# Minibinder variants against a DUF2442 domain-containing protein from Bacillota

Target sequence: MVQIKEVIPQEDYLLEVILNNGSSISLNMKSRLNTVRFRMLADQEFFRKVTSDGRFVSWGDEVEISVSEVFQLAQK

Starting binder sequence: SNNKDATAKLSRKSLKEVLDLYENGGPASFRDAIRAVVARMFGEHGQPVEDEMVKRVGQKAFDNAVEHREEYADIIPPSYLQ

Modelled complex:
Amino acid sequence: MVQIKEVIPQEDYLLEVILNNGSSISLNMKSRLNTVRFRMLADQEFFRKVTSDGRFVSWGDEVEISVSEVFQLAQK
Amino acid sequence: SNNKDATAKLSRKSLKEVLDLYENGGPASFRDAIRAVVARMFGEHGQPVEDEMVKRVGQKAFDNAVEHREEYADIIPPSYLQ
């Protein structure tokens, strides 16, 4: 099963999601900052505090996306 | 483009898997082989993976390989990236 190895917050609200097989998805979250779900990420200090437990990408208890949602976001 | 909502980059290991799949005659194109490998990454047990999601993410992975073709020249013949 593909899991998240690492998440790396980058400049201009780019999020690199590295999978445990070495492939990666780079998500541009900037276009989503005006949505209710992701509006808190507009704060750059908050955005940079991203973590992952392998199954989820999380910003505190406030914002969470699953591996499946990472792929769903990547298709857009 | 710098304003794309996402990019996808296959690892060298995944690209070698794509090559193996394509050269052993399964998919009709290298692009289709990329789609098959992408589908394996997030497909769950016989669940229909959304064809459109696989196509779009696979296209982004193909575009990434095209953009970096010189970096991958040791594993991907340039003719596969047309």

All structures and binding outcomes here were predicted, with no measured affinities behind them.

## Helix 3 and the paired strand

R56V, in binder helix 3, was computed to be unfavorable against the starting design, which served as the first reference. Valine still lay against target Gln75, as arginine had. However, binder Met53 lost target Gln72, and binder Lys60 lost both its contact with target Gln75 and its hydrogen bond to the target Lys76 backbone. A short, branched residue may have supported this part of the helix less well.

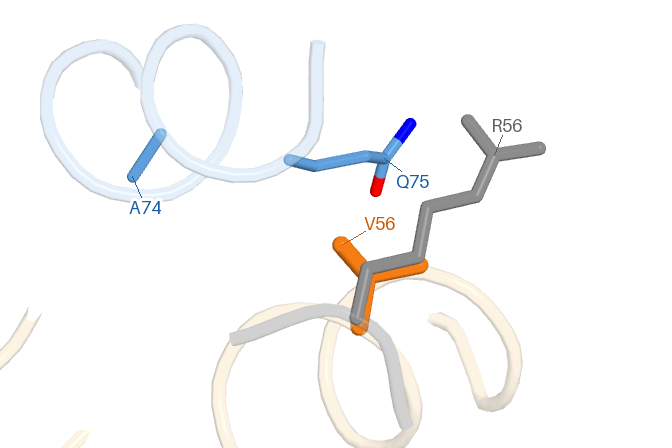
R56V beside target Ala74 and Gln75, with the old side chain in gray, the new one in orange and target residues in blue. These views use one predicted model apiece and draw its polar contacts as dashes; the text counts only contacts that most of the models share.

Computed binding went down with L10F, in the loop after the binder's strand. Leucine and phenylalanine each only grazed target Ser23, so the ring added little to the interface. Farther away, binder His45 gained a contact with target Ser68. These contacts did not explain the drop.

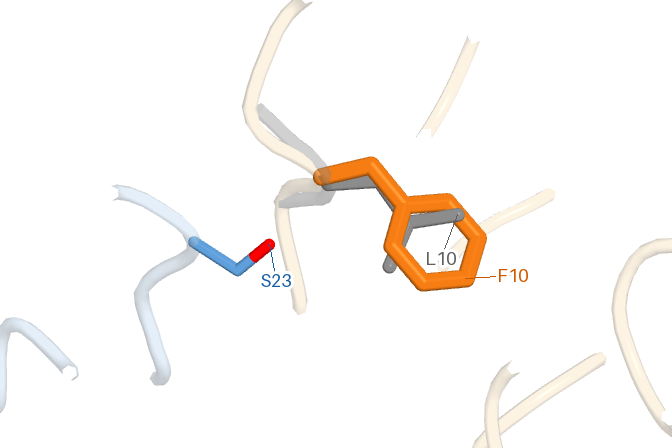
L10F shown with target Ser23.

The strand mutant T7I was less likely to bind, by the model. With either residue, the binder's main chain formed a hydrogen bond with that of target Ser26. Threonine's hydroxyl may have suited the surroundings better than a purely nonpolar side chain, but no altered contact showed this.

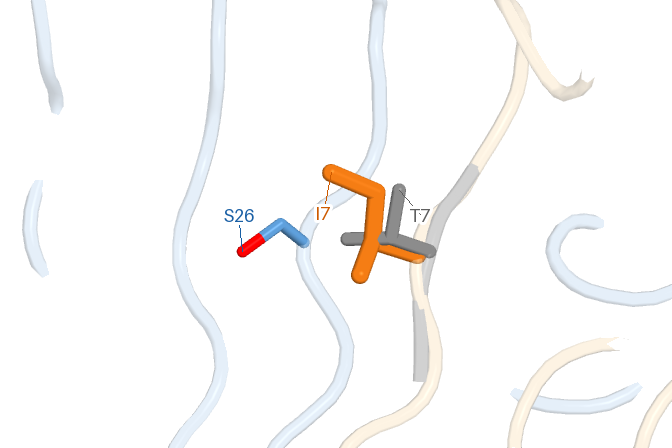
T7I shown with target Ser26.

V57M, in helix 3, lowered computed binding. Methionine kept valine's contacts with target Ala74 and Gln75 and also reached target Ile25. Binder Ala6 gained a contact with target Leu27, and binder Arg56 a hydrogen bond to Gln75. In exchange, hydrogen bonds were lost from binder Asp5 to target Ser31 and from binder Lys60 to the target Lys76 backbone. Fitting in the longer side chain may have cost more than its reach earned, and the starting design remained the reference.

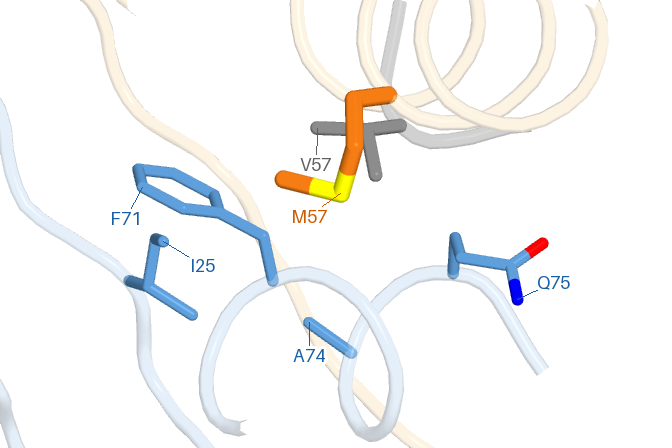
V57M among target Ile25, Phe71, Ala74 and Gln75.

## Helix 2 against target Phe71

F42I, in binder helix 2, raised computed binding, and this mutant became the reference. Isoleucine rested against target Phe71, as phenylalanine had, and the gains appeared nearby. Binder Glu44 met target Val2, binder His45 met Phe71, and binder Gln47 formed a hydrogen bond to target Ser68. The smaller hydrophobic side chain probably let the end of the helix settle closer to the target.

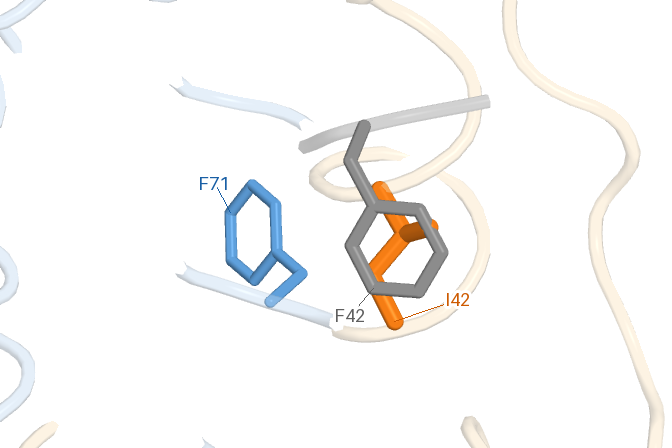
F42I next to target Phe71.

At the same position, I42Y was computed to be strongly unfavorable. Tyrosine kept the contact with target Phe71 and also touched and hydrogen-bonded to target Ser68. Meanwhile binder Gln47 lost its hold on that serine, and binder Glu44 lost target Val2. Both aromatic residues thus fared worse than isoleucine, suggesting that a ring here crowded out the neighbors' interactions. Ile42 was retained.

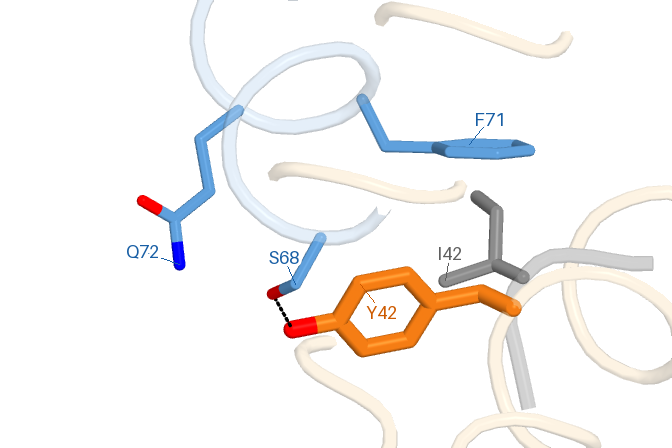
I42Y with target Ser68, Phe71 and Gln72.

## The target's C terminus and strand edge

With K60E in helix 3, computed binding fell sharply. Lysine had lain along target Gln75 and donated a hydrogen bond to the backbone of Lys76, at the end of the target chain. The model could not place the mutant reliably, so its contacts were unknown. A glutamate side chain cannot donate that bond, and its negative charge would plausibly be repelled by the oxygens at the chain end.

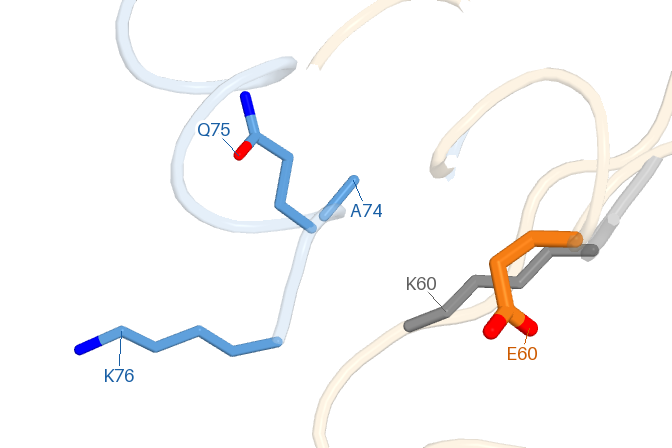
K60E with target Ala74, Gln75 and Lys76.

K9M, in the binder's strand, made the design less likely to bind, by the model. Main-chain pairing with target Ser24 was present before and after, leaving the result unexplained by contacts. As at position 7, a nonpolar replacement did worse even though the strand stayed paired.

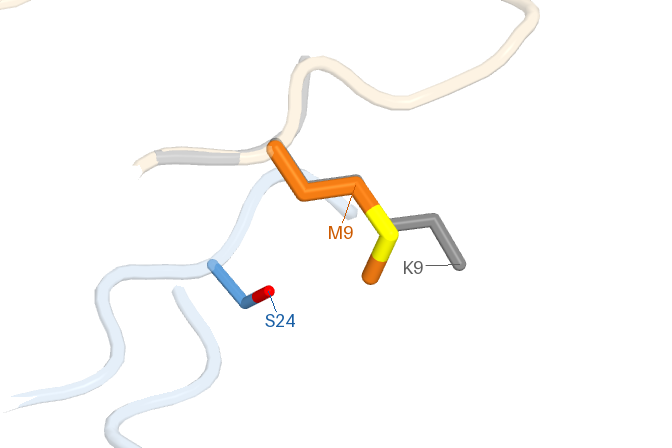
K9M beside target Ser24.

The helix 1 change S14V was computed to be favorable and joined F42I in the reference. Serine's hydrogen bond to target Ser23 gave way to a contact between valine and target Asn21. Binder Glu44 and His45 both picked up target Met1, while binder Gln47 lost its hydrogen bond to target Ser68. Covering the target's loop may have been worth more than a small polar bond that water could also supply.

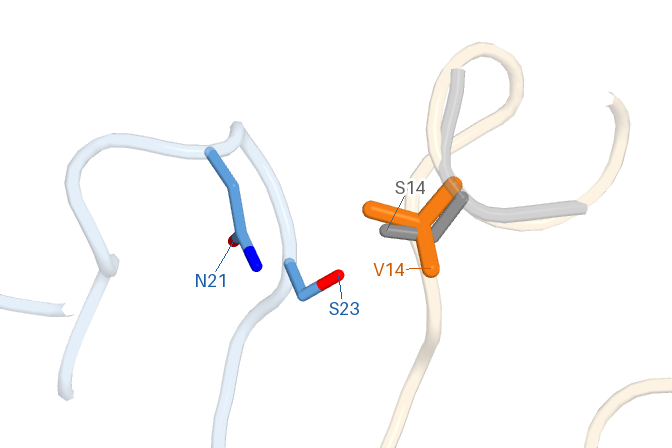
S14V with target Asn21 and Ser23.

## The end of helix 2 and the binder's N-terminal loop

Computed binding went up with H45A in helix 2, and the change was carried forward with F42I and S14V. Histidine had touched target Met1, whereas alanine sat among target Val2, Val67 and Phe71. Binder Glu44 gained a main-chain hydrogen bond with Val2, and binder Gln47 gained hydrogen bonds to target Ser68 and Gln72. Binder Asp5 lost a salt bridge to target Arg32, and binder Met41 lost its contact with Val2. A methyl group apparently fitted this hydrophobic patch and allowed the surrounding backbone to approach.

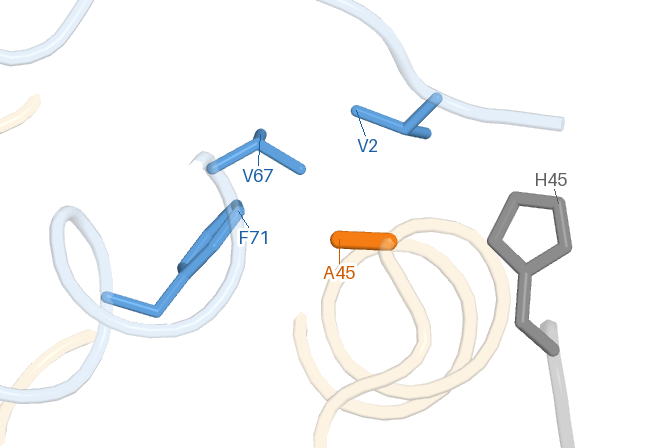
H45A with target Val2, Val67 and Phe71, the old binder overlaid on the new pose.

N3D, in the binder's N-terminal loop, left computed binding about level and was not kept. Asparagine and aspartate both only brushed target Lys76. The new negative charge formed no salt bridge with that lysine, perhaps because it sat too far out on the rim.

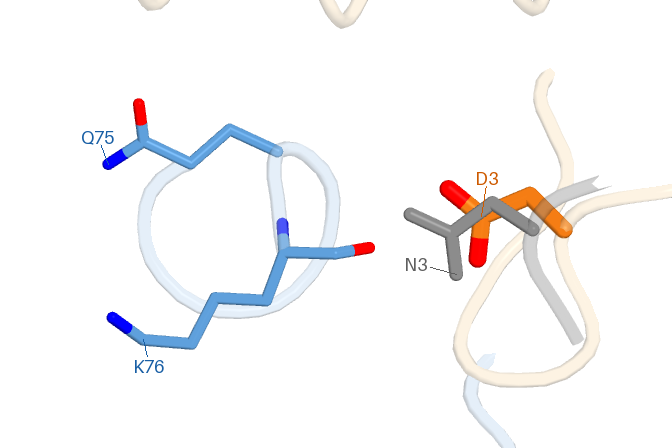
N3D with target Gln75 and Lys76.

Back in helix 2, the A45S mutant was about as likely to bind as the reference, by the model. Serine kept target Val67 and Phe71 and exchanged target Val2 for Ser68. The hydrogen bond from binder Gln47 moved from the side chain of Ser68 to its backbone. The site seemed to tolerate a hydroxyl on a small residue, and Ala45 stayed.

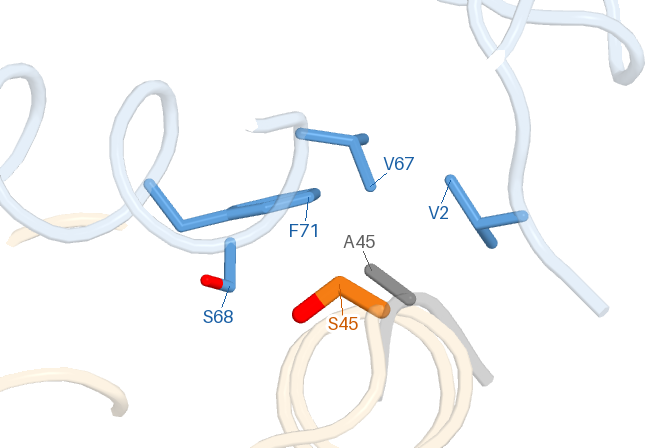
A45S among target Val2, Val67, Ser68 and Phe71.

D5T, in the N-terminal loop, was computed to be neutral. Threonine preserved aspartate's main-chain hydrogen bond with target Asn28. It also leaned against target Lys76 and hydrogen-bonded to its backbone, but these additions at the end of the target chain brought no evident benefit.

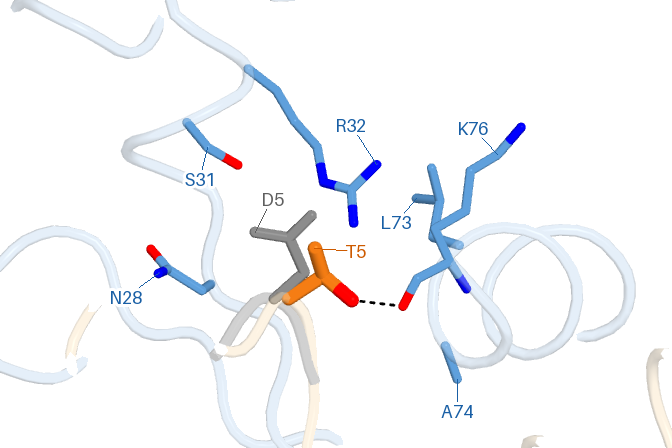
D5T with target residues including Asn28, Arg32 and Lys76.

A45Y in helix 2 sent computed binding down. Tyrosine kept alanine's contacts with target Val2, Val67 and Phe71, extended to target Gln3, Leu19 and Asn21, and made hydrogen bonds to target Asn20 and Asn21. Yet binder Glu44 lost target Met1 and its main-chain bond with Val2. Taken with histidine, alanine and serine, this suggested that a small residue permitting close backbone approach mattered more than a wide spread of side-chain contacts.

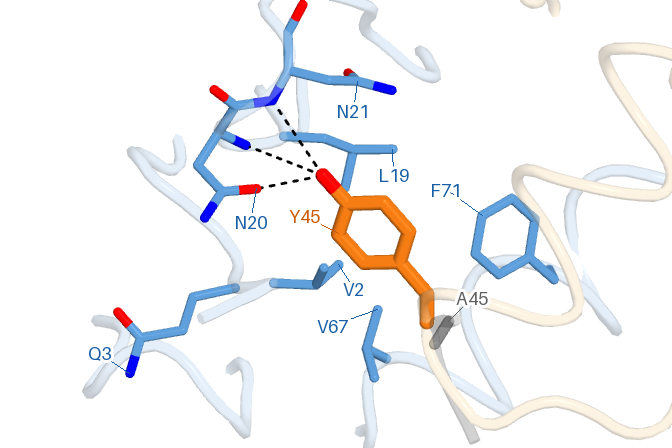
A45Y among target Val2, Gln3, Leu19, Asn20, Asn21, Val67 and Phe71.

Computed binding held steady with the loop change D5S. Like threonine, serine retained the main-chain bond with target Asn28, touched target Lys76 and hydrogen-bonded to its backbone. The similar results for these small polar residues implied that position 5 contributed mainly through its own backbone.

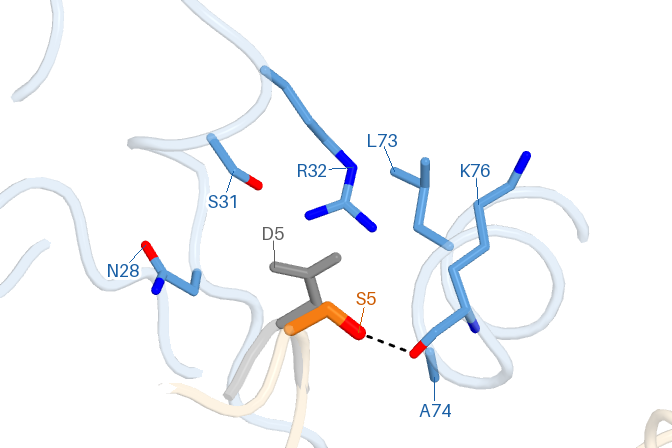
D5S with target residues including Asn28, Ser31 and Lys76.

E44Q, in helix 2, made no appreciable difference to predicted binding. Glutamine reproduced glutamate's contacts with target Met1 and Val2, including the main-chain hydrogen bond with Val2. The two side chains are nearly the same shape, so the negative charge appeared to be dispensable.

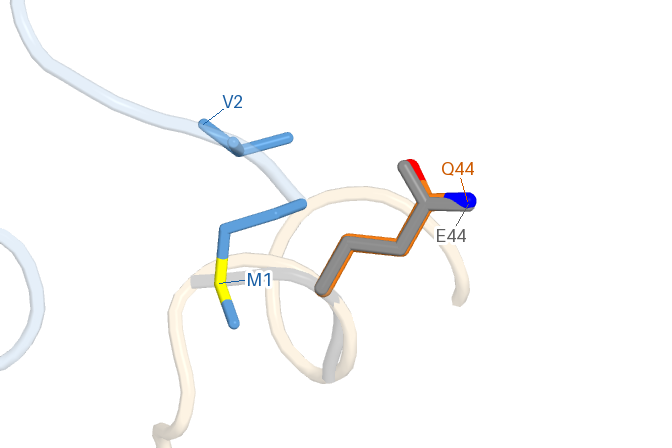
E44Q beside target Met1 and Val2.

By the model, K4M in the N-terminal loop made binding neither more nor less likely. Lysine had made only glancing contact with target Asn28, while the mutant's backbone formed a hydrogen bond to it. That bond did not involve the methionine side chain, consistent with a minor role for the side chain here.

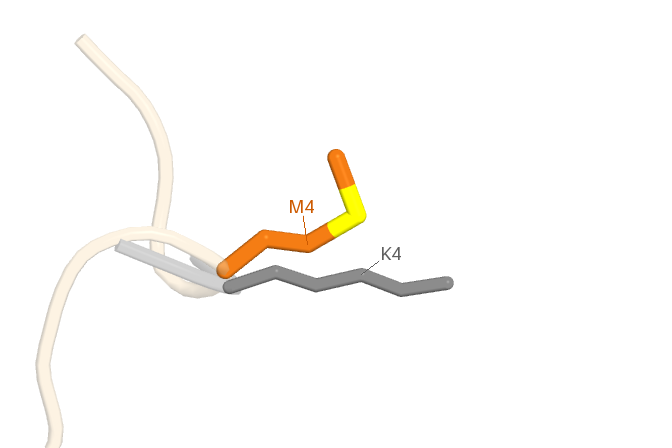
K4M, with no target residue near enough to be drawn.

Q47V, in the loop after helix 2, came out about even in computed binding, and the reference stood. Glutamine had touched and hydrogen-bonded to target Ser68 and Gln72, whereas valine lay against target Val67 and Ser68. Binder Asp5 regained its salt bridge to target Arg32 and touched target Lys76, and binder Met41 recovered target Val2. Binder Glu44 lost target Met1, and binder Ala45 lost target Val67 and Phe71. The gains and losses may have roughly canceled.

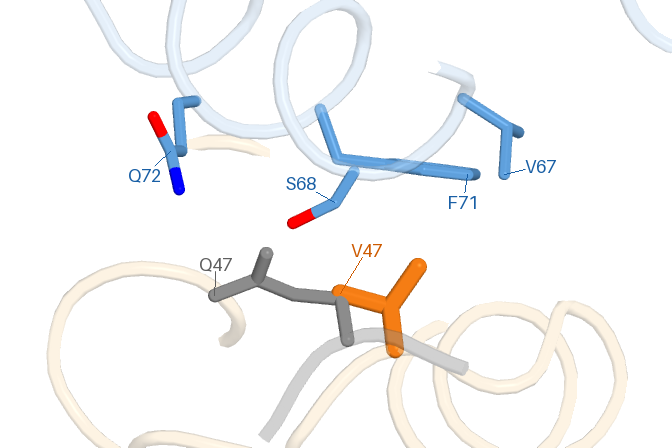
Q47V with target Val67, Ser68, Phe71 and Gln72.

## Helix 3 against target Ala74 and Gln75

The helix 3 mutant V57D was far less likely to bind, by the model, and was not kept. Valine had nestled against target Ala74 and Gln75. The mutant adopted a different pose, with aspartate touching target Val36 and forming a salt bridge to target Arg39. Burying a charge where valine had sat was probably too costly for the original arrangement to hold.

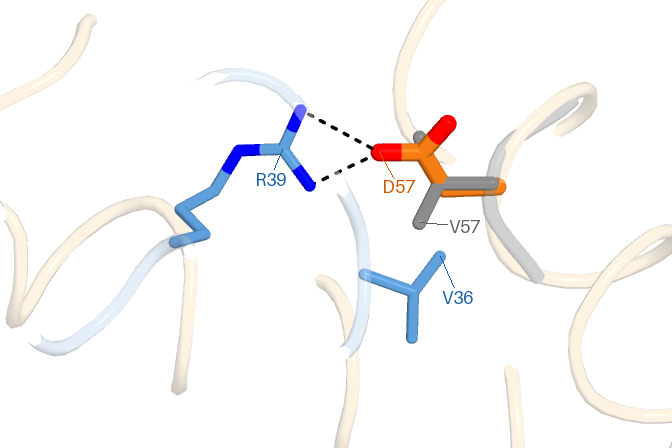
V57D with target Val36 and Arg39, the old binder overlaid on the new pose.

## The whole interface

The best design carried S14V, F42I and H45A. It was far more likely to bind than the starting design, by the model, and its interface was predicted with confidence.

Final binder sequence: SNNKDATAKLSRKVLKEVLDLYENGGPASFRDAIRAVVARMIGEAGQPVEDEMVKRVGQKAFDNAVEHREEYADIIPPSYLQ

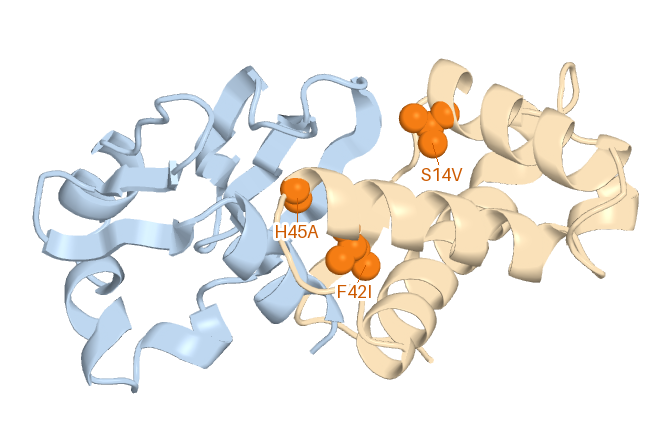
The final complex, with the target in pale blue, the binder in pale orange and the side chains that differ from the start as orange spheres.

The predictions favored a binder whose main chain at positions 5, 7 and 9 paired with target Asn28, Ser26 and Ser24. Polar Thr7 and Lys9 were preferred to the nonpolar replacements tried, and Leu10 to phenylalanine. Just beyond the strand, binder Ser11, which was never varied, hydrogen-bonded to target Asn21 and Ser23, and valine at binder position 14 was favored beside Asn21.

Against the hydrophobic patch of target Val2, Val67 and Phe71, the model preferred compact side chains: isoleucine at binder position 42 and alanine or serine at 45. Against target Ala74, Gln75 and Lys76, it favored long, positively charged residues at binder positions 56 and 60, with a small hydrophobic valine at 57. Binder positions 3, 4, 5, 44 and 47 tolerated the changes tried without gaining from them.

The predictions weighed most heavily against a negative charge at binder position 57 or 60 and against tyrosine at 42. They also disfavored rings at 45, methionine at 57 and valine at 56. Larger side chains that added contacts of their own did worse when other binder residues lost hydrogen bonds in the exchange.